# Designing a nanobody against a sugar-binding domain

The target is a sugar-binding domain-containing protein from Enterobacteriaceae.

Target sequence: MAIVGIGAVSQQDDATIIRSGYISQGEQLMIGRKGAVGDILGYFFDAKGDVVTDIKIHNELIGLPLSALKTIPVRVGVAGGENKAEAIAAAIKGGYINALVTDQDTAAAILRS

Starting nanobody, numbered sequentially: EVQLLESGGGLVQPGGSLRLSCAASGRTPSIEEMGWFRQAPGKGREFVATIRWSDGRTYYGDSVKGRFTISRDNSKNTAYLQMNSLRAEDTAVYYCAAAVFRYIGGIWVVFGFYWGQGTQVTVSS

This is the structural model for those sequences.
């Protein structure tokens, strides 16, 4: 069983990577321009769930790659707030998670994103 | 496996009405939300309306608010879209969509998102 947090890419979100000082605000804006809507384990993915290419930070990450995550049978995403609905939808489409811990309003918003 | 069976499209004059239906079938479906998106030629897919299965709460896109009404029949796993005061700009392929999740022990088990094959709606003189 894997449990992962899902981050959203927006100007109004505090991405863990920015808060830690690992990437700049300018880098996050460029990642958004490349189509990223969310991240898992520091890997940014677009609305289809595809990992966004040409992201420098992806080459610096240490740990489990997203392809290895998908080999785990039970994959629980943890995310709260309707502002994360698009990122959650993309994570599901990408096959990174198959279960979710969130509130009911956020769960209901996923289809609309 | 969930299948969405769509019906009710067609040709209608401006100002007219149509009713779309979308029936979910399959082994023990766990629908959380169901609704419609539409796509006109050369344009992106646009949100039209959804209904939350648990409490019947509805959501509408700005371009259809006040003219379209979404409803449901839980006993048939079917959603309905009543489209009134139709305009030429409503011409599109309408796709039924469903989020099939089940809440078990504090966790949403994700079965997936499902889409119908699309129903043509044409509004023309």
């Amino acid at each position: 069983m894997a449990i992962v947090g899902i981050g959203a890419v927006s100007q109004q979100d505090d991405a863990t990577i920015i808060r830690s000082g690992y990437i700049s605000q300018g880098e996050q804006l460029m990642i958004g321009r490349k189509g990223a809507v969310g991240d898992i384990l520091g890997y940014f993915f677009d609305a289809k769930g595809d990992v966004v290419t040409d992201i420098k930070i992806h080459n610096e990450l240490i740990g489990l790659p997203l392809s290895a995550l998908k080999t785990i049978p039970v994959r629980v995403g943890v995310a709260g707030g309707e502002n994360k609905a698009e990122a959650i939808a993309a994570a599901i489409k990408g096959g990174y998670i198959n279960a979710l811990v969130t509130d009911q309003d956020t769960a209901a918003a996923i289809l609309r994103s | 496996e969930v299948q969405l069976l769509e019906s009710g499209g067609g040709l209608v004059q401006p100002g007219g009405s149509l009713r779309l239906s979308c029936a979910a079938s399959g082994r023990t479906p766990s629908i959380e939300e169901m609704g419609w998106f539409r796509q006109a030629p050369g344009k992106g897919r646009e949100f039209v309306a959804t209904i939350r299965w648990s409490d019947g709460r509805t959501y509408y896109g700005d371009s259809v608010k006040g003219r379209f009404t979404i409803s449901r029949d839980n006993s048939k796993n079917t959603a309905y879209l009543q489209m009134n005061s139709l305009r030429a700009e409503d011409t599109a392929v309408y796709y039924c969509a469903a989020a099939v999740f089940r809440y078990i022990g504090g966790i949403w088990v994700v079965f997936g998102f499902y889409w119908g094959q699309g129903t043509q709606v044409t509004v023309s003189s």

All structures and binding outcomes here come from computed models of the complex, not from measurement.

## CDR3 and the target's strand

What happens when the nanobody's CDR3 takes tryptophan 108 to tyrosine and valine 109 to tyrosine? The modelled interface improves, and this mutant becomes the baseline. Tyr108 keeps the backbone hydrogen bond to target Leu100 and packs against target Thr102 and Ala107, though it loses tryptophan's hydrogen bond to the Thr102 backbone and its packing on Leu100 and Gln104. Tyr109 rests on target Ala99, which valine only grazed. Neighboring contacts shift too, so neither change earns the credit alone.

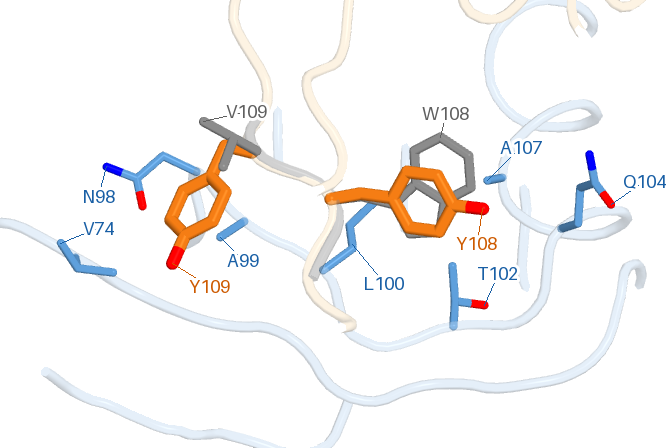
Tryptophan 108 and valine 109 to tyrosine near target Ala99, Leu100 and Thr102, with old side chains gray, new ones orange and target residues blue. These views use one predicted model apiece and draw its polar contacts as dashes; some don't hold up in repeat predictions, and the text doesn't count them.

## CDR2 and CDR3 along the target's helices

How does the baseline take arginine 52 to valine in CDR2, with tyrosine 108 to isoleucine? Computed binding goes down sharply, with no reliable placement on the target. Valine cannot replace Arg52's salt bridge to target Asp105, and isoleucine lacks the ring that lay against target Thr102 and Ala107.

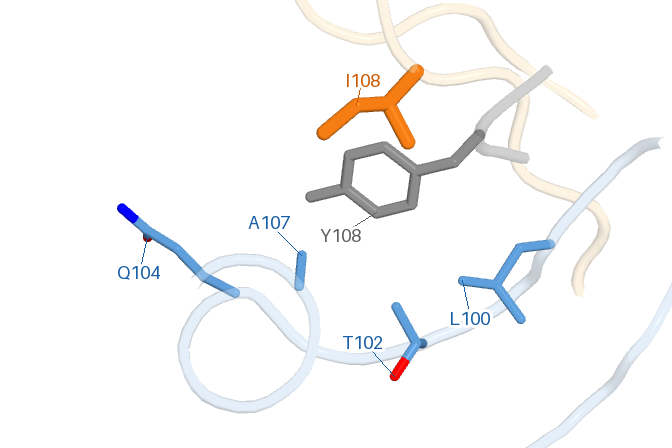
Tyrosine 108 to isoleucine near target Leu100, Thr102 and Ala107.

What about phenylalanine 101 to asparagine and phenylalanine 113 to leucine, both in CDR3? The mutant comes out far behind in the prediction, its position uncertain. Phe101 covered target Ala107 and Ile110, and Phe113 covered target Ile92, Ile110 and Leu111. Smaller side chains, one polar, probably leave this greasy patch poorly covered.

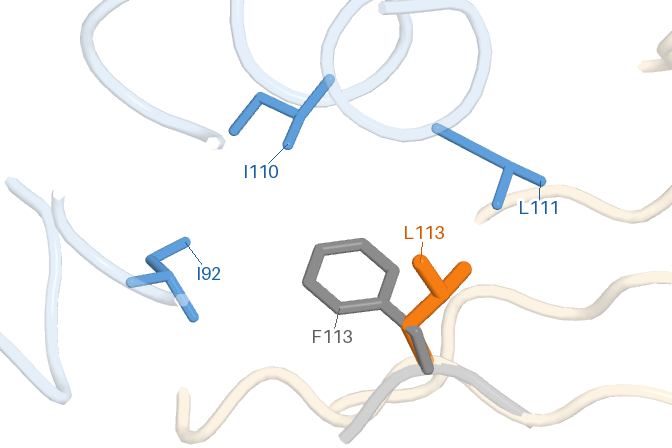
Phenylalanine 113 to leucine, overlaid on the baseline pose, near target Ile92, Ile110 and Leu111.

Suppose CDR2 takes arginine 57 to tyrosine, and CDR3 phenylalanine 101 to tryptophan? The pair is computed to be strongly unfavorable, and no dependable complex emerges. Arg57's salt bridge to target Asp105 is forfeited, while tryptophan may be too bulky beside target Ala107 and Ile110.

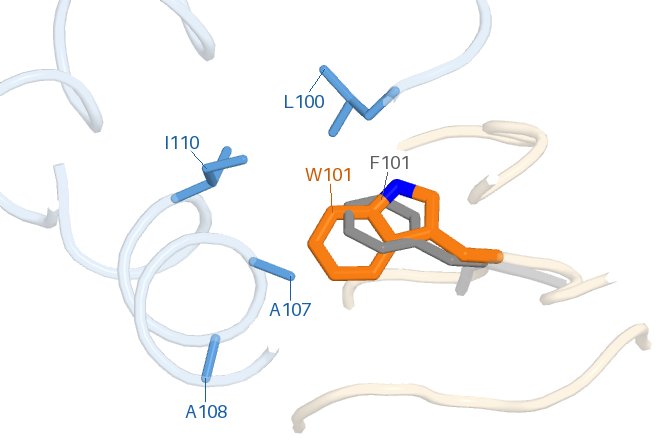
Phenylalanine 101 to tryptophan near target Ala107 and Ile110.

How do phenylalanine 101 to isoleucine and phenylalanine 113 to asparagine fare? The modelled interface deteriorates badly, and the docking becomes doubtful. Isoleucine stays hydrophobic, but asparagine brings a polar amide to where Phe113 met target Ile92, Ile110 and Leu111, a plausible mismatch.

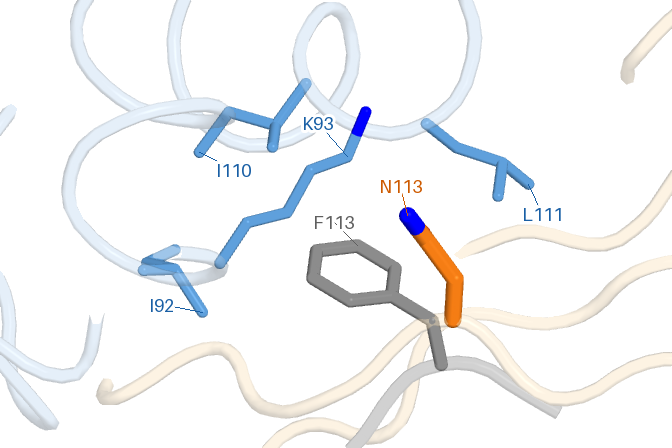
Phenylalanine 113 to asparagine, overlaid on the baseline pose, near target Ile92, Ile110 and Leu111.

What follows from arginine 52 to aspartate, serine 54 to arginine and tyrosine 59 to arginine in CDR2, plus alanine 99 to serine in CDR3? Computed binding drops steeply, leaving the arrangement unresolved. In the old pose, like charges would meet: Asp52 against target Asp105, and Arg59 against target Arg112. The mutant also gives up Ser54, which hydrogen-bonded to target Gln104, and adds polarity beside target Leu111.

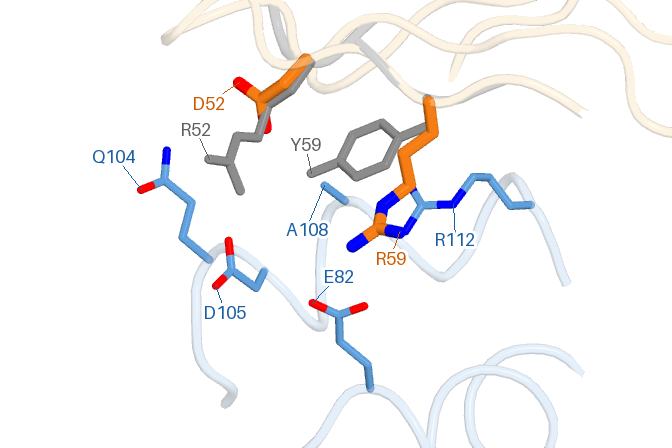
Tyrosine 59 to arginine and arginine 52 to aspartate, overlaid on the baseline pose, near target Asp105 and Arg112.

What if CDR3 takes phenylalanine 101 to serine and glycine 106 to aspartate? This is expected to hurt greatly, and the model settles on no convincing fit. Serine offers little cover for target Ala107 and Ile110. Gly106 only brushed target Leu100 and Val101, but aspartate adds charge there and may restrict the loop's backbone.

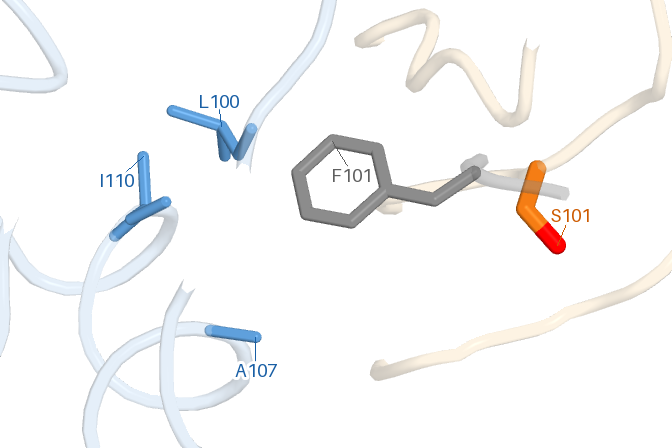
Phenylalanine 101 to serine, overlaid on the baseline pose, near target Ala107 and Ile110.

And threonine 50 to leucine in CDR2, with phenylalanine 101 to tyrosine? The mutant falls far behind in the prediction, without a trustworthy orientation. Leucine could crowd target Arg112, where Thr50 packed, and tyrosine adds a hydroxyl near the nonpolar target Ala107 and Ile110. Either could be responsible.

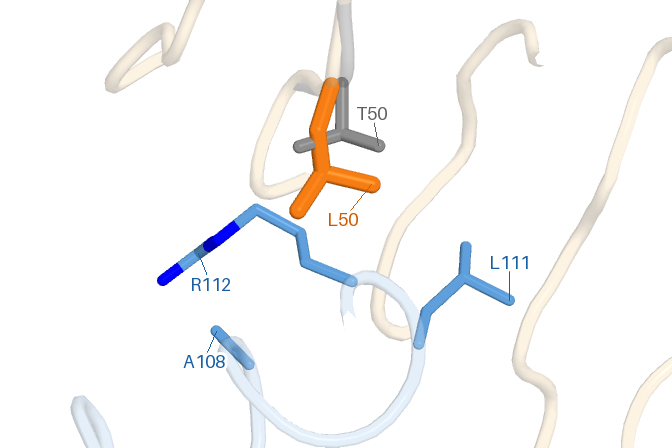
Threonine 50 to leucine, overlaid on the baseline pose, near target Leu111 and Arg112.

Where do methionine 34 to tryptophan in CDR1 and tyrosine 59 to tryptophan in CDR2 lead? The modelled interface deteriorates greatly. Trp34, like methionine, scarcely reaches target Leu111. Trp59 retains target Arg112 and adds Ala108, while the nanobody's Glu32 and Arg52 lose packing on target Ala107 and Ala108, respectively. These modest shifts hardly explain the drop; position 34 usually faces the nanobody's core, where tryptophan may fit poorly.

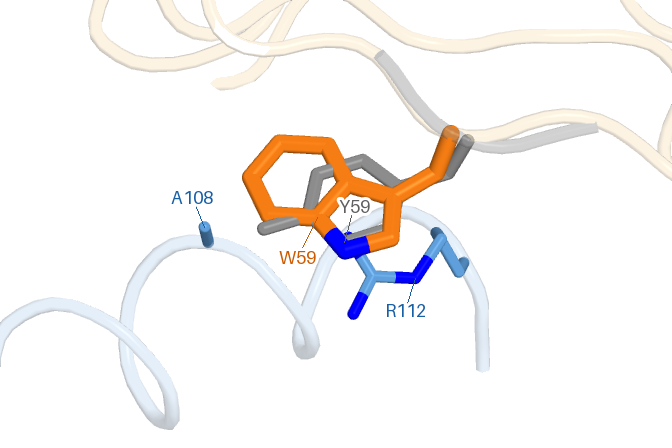
Tyrosine 59 to tryptophan near target Ala108 and Arg112.

## CDR3, CDR1 and the hydrophobic surface

What is the effect of tyrosine 108 to glycine with valine 110 to leucine in CDR3? Computed binding goes far down, and the placement is unreliable. The original residues formed backbone hydrogen bonds to target Leu100 and Asn98, respectively. Glycine removes a packing ring and adds flexibility, while leucine lacks valine's strand-favoring branch near the backbone, so the pairing may loosen.

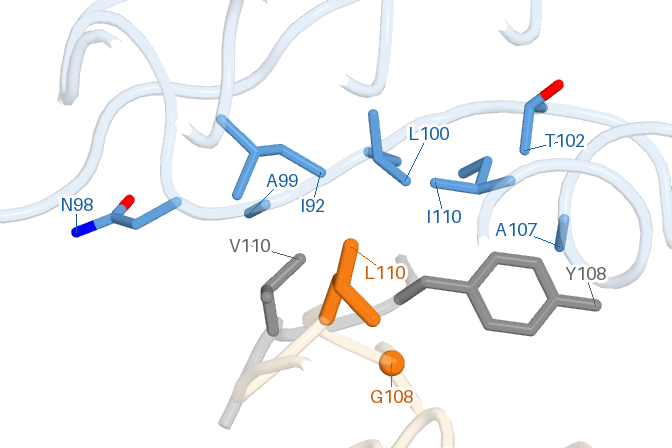
Valine 110 to leucine and tyrosine 108 to glycine, overlaid on the baseline pose, near target Ile92, Asn98 and Leu100.

How about glycine 106 to leucine with phenylalanine 113 to leucine? The combination is computed to be highly unfavorable, with no clear binding geometry. Leu106 adds bulk where glycine skimmed target Leu100 and Val101. Leu113 again removes the ring from target Ile92, Ile110 and Leu111, which makes it a suspect, though it is never tested alone.

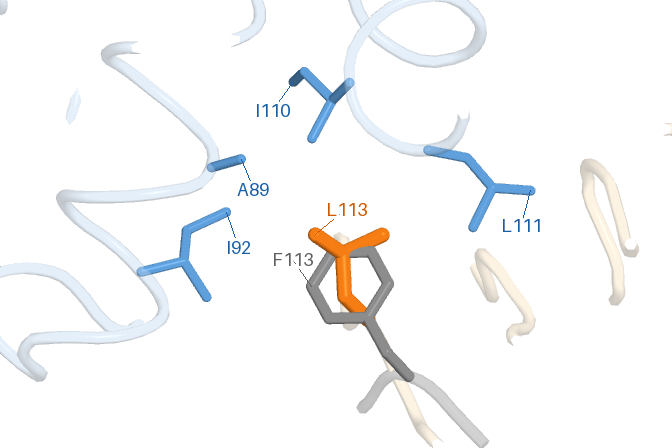
Phenylalanine 113 to leucine near target Ile92, Ile110 and Leu111.

What do glutamate 32 to tyrosine in CDR1 and valine 110 to isoleucine do? The mutant comes out ahead in the prediction and becomes the baseline. Glu32 packed only on target Ala107; Tyr32 covers target Ala107 and Ala108 and hydrogen-bonds to the target's Gln104 backbone. The nanobody's Ile110 preserves valine's branching, its bond to target Asn98 and its packing on target Ile92, while also reaching target Ala99. Elsewhere, framework Phe37 gains target Arg112, and Arg52 loses target Ala108. Either change, or both, may help.

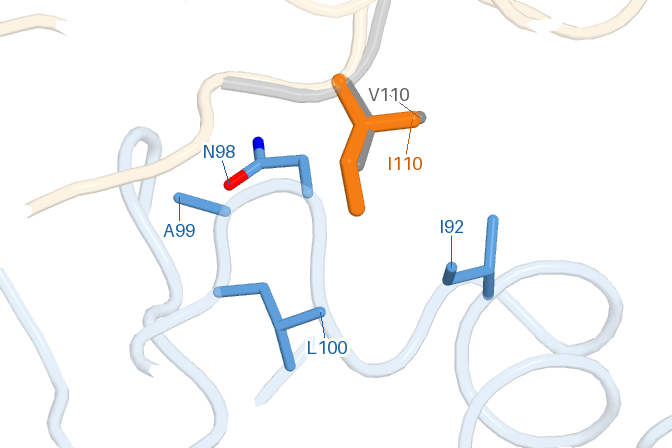
Valine 110 to isoleucine near target Ile92, Asn98 and Ala99.

How does this baseline respond to proline 29 to aspartate in CDR1 and alanine 99 to leucine in CDR3? Computed binding falls heavily, and the complex is poorly defined. The nanobody's Ala99 touched target Leu111, so leucine enlarges an existing contact residue. Pro29 had no lasting target contact but may shape its loop. The contacts leave the cause open.

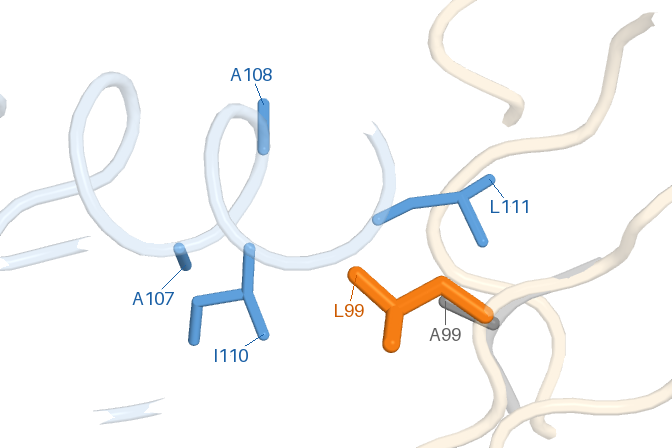
Alanine 99 to leucine, overlaid on the baseline pose, near target Ile110 and Leu111.

What if alanine 99 to leucine accompanies phenylalanine 113 to isoleucine instead? This is expected to hurt severely, and no credible docking results. Both positions contacted target Leu111, and extra bulk at one may not make up for losing the other's broad ring, which also reached target Ile92 and Ile110.

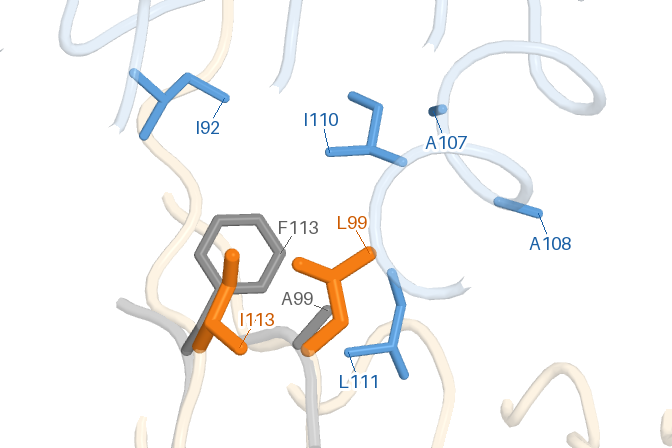
Phenylalanine 113 to isoleucine and alanine 99 to leucine, overlaid on the baseline pose, near target Ile92, Ile110 and Leu111.

What comes of alanine 99 to leucine, valine 100 to alanine, phenylalanine 101 to leucine and isoleucine 104 to valine, all in CDR3? The modelled interface improves, and all these changes enter the baseline. Leu99 now packs on target Ile110 as well as Leu111, whereas Leu101 lets go of target Ile110 and only grazes Ala107. Positions 100 and 104 still make no stable contact. The nanobody's Thr50, Ile110 and Phe113 gain target Leu111, Ile97 and Ala89, respectively, although Glu33 loses its salt bridge to target Arg112 and Tyr109 leaves target Ala99.

Both earlier Leu99 mutants kept Phe101, so shrinking that residue may make room for leucine, though no mutant isolates this trade.

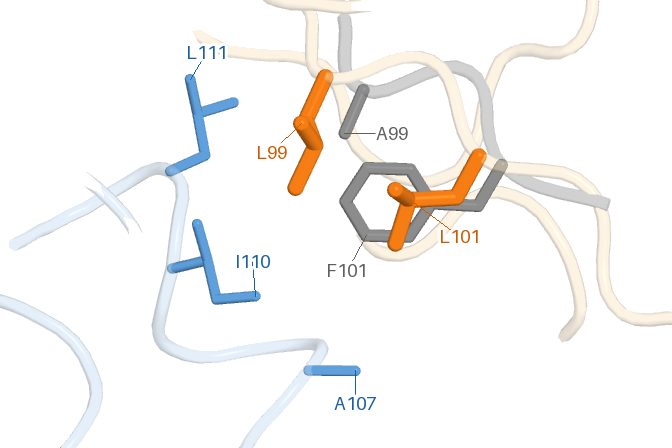
Alanine 99 and phenylalanine 101 to leucine near target Ala107, Ile110 and Leu111.

What happens with tyrosine 103 to arginine and isoleucine 107 to valine in CDR3? Computed binding goes down. Neither residue at 103 holds a contact with the target, and both at 107 merely brush target Ala99, Leu100 and Val101. The contacts do not account for the loss.

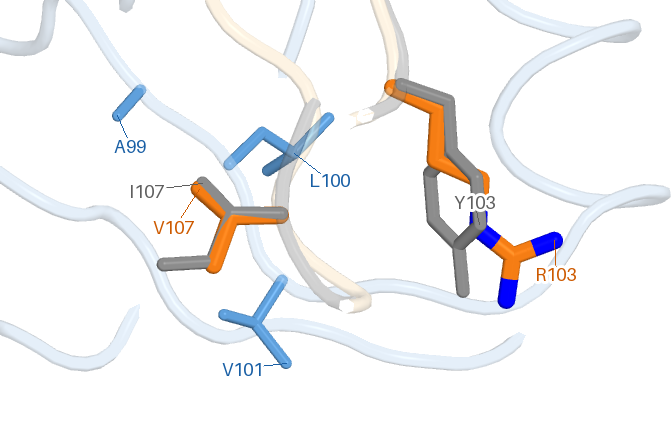
Isoleucine 107 to valine and tyrosine 103 to arginine, with target Ala99, Leu100 and Val101.

How do tyrosine 32 to alanine and leucine 101 to aspartate compare with the baseline? They come out far behind in the prediction, with the nanobody's position in doubt. Alanine cannot supply Tyr32's hydrogen bond to target Gln104 or match its cover of target Ala107 and Ala108. Aspartate would also put a charge near that nonpolar surface.

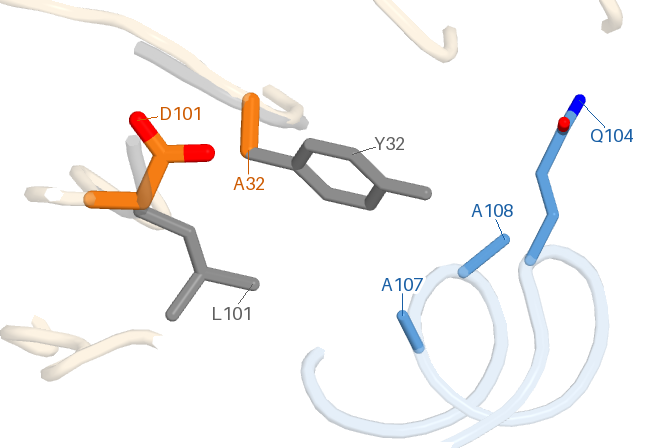
Tyrosine 32 to alanine and leucine 101 to aspartate, overlaid on the baseline pose, near target Gln104, Ala107 and Ala108.

And leucine 99 to threonine, alanine 100 to valine, isoleucine 107 to valine and phenylalanine 111 to asparagine, all in CDR3? The set is computed to be very unfavorable, yielding no firm placement. Smaller, polar threonine probably sacrifices Leu99's packing on target Ile110 and Leu111. The other positions had little or no target contact, though Phe111 may support the loop itself.

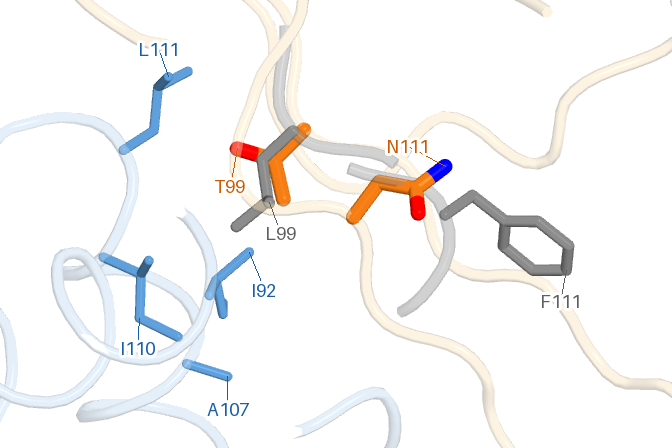
Leucine 99 to threonine and phenylalanine 111 to asparagine, overlaid on the baseline pose, with target Ile92, Ile110 and Leu111.

## The whole interface

The best design carries Tyr32, Leu99, Ala100, Leu101, Val104, Tyr108, Tyr109 and Ile110. It comes out far ahead of the start in the prediction, with a confidently modelled interface.

Final nanobody: EVQLLESGGGLVQPGGSLRLSCAASGRTPSIYEMGWFRQAPGKGREFVATIRWSDGRTYYGDSVKGRFTISRDNSKNTAYLQMNSLRAEDTAVYYCAALALRYVGGIYYIFGFYWGQGTQVTVSS

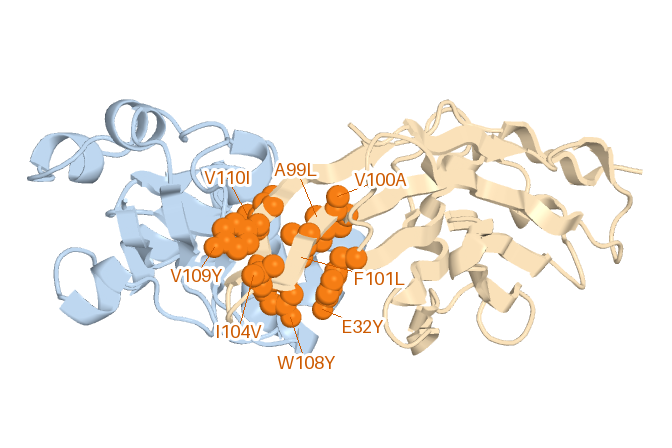
The whole final complex, with the target pale blue, the nanobody pale orange and side chains that differ from the start as orange spheres.

The predictions favor hydrophobic cover for the target's helical Ile92, Ile110 and Leu111, supplied by the nanobody's Phe113 and Leu99. They favor CDR3 backbone pairing with target Leu100 and Asn98, with tyrosine at nanobody position 108 and a branched isoleucine at 110.

Along the target's last helix, the favored design lays Tyr32 over target Ala107 and Ala108, offers Arg52 and Arg57 to target Asp105, and packs aromatic Phe37, Phe47 and Tyr59 against target Arg112.

Although every change is tested in combination, the predictions argue against replacing the nanobody's Phe113, removing its arginines facing target Asp105, or bringing like charges together. They also disfavor polar side chains at nanobody positions 99 and 101, and enlarging 99 while a bulky ring remains at 101.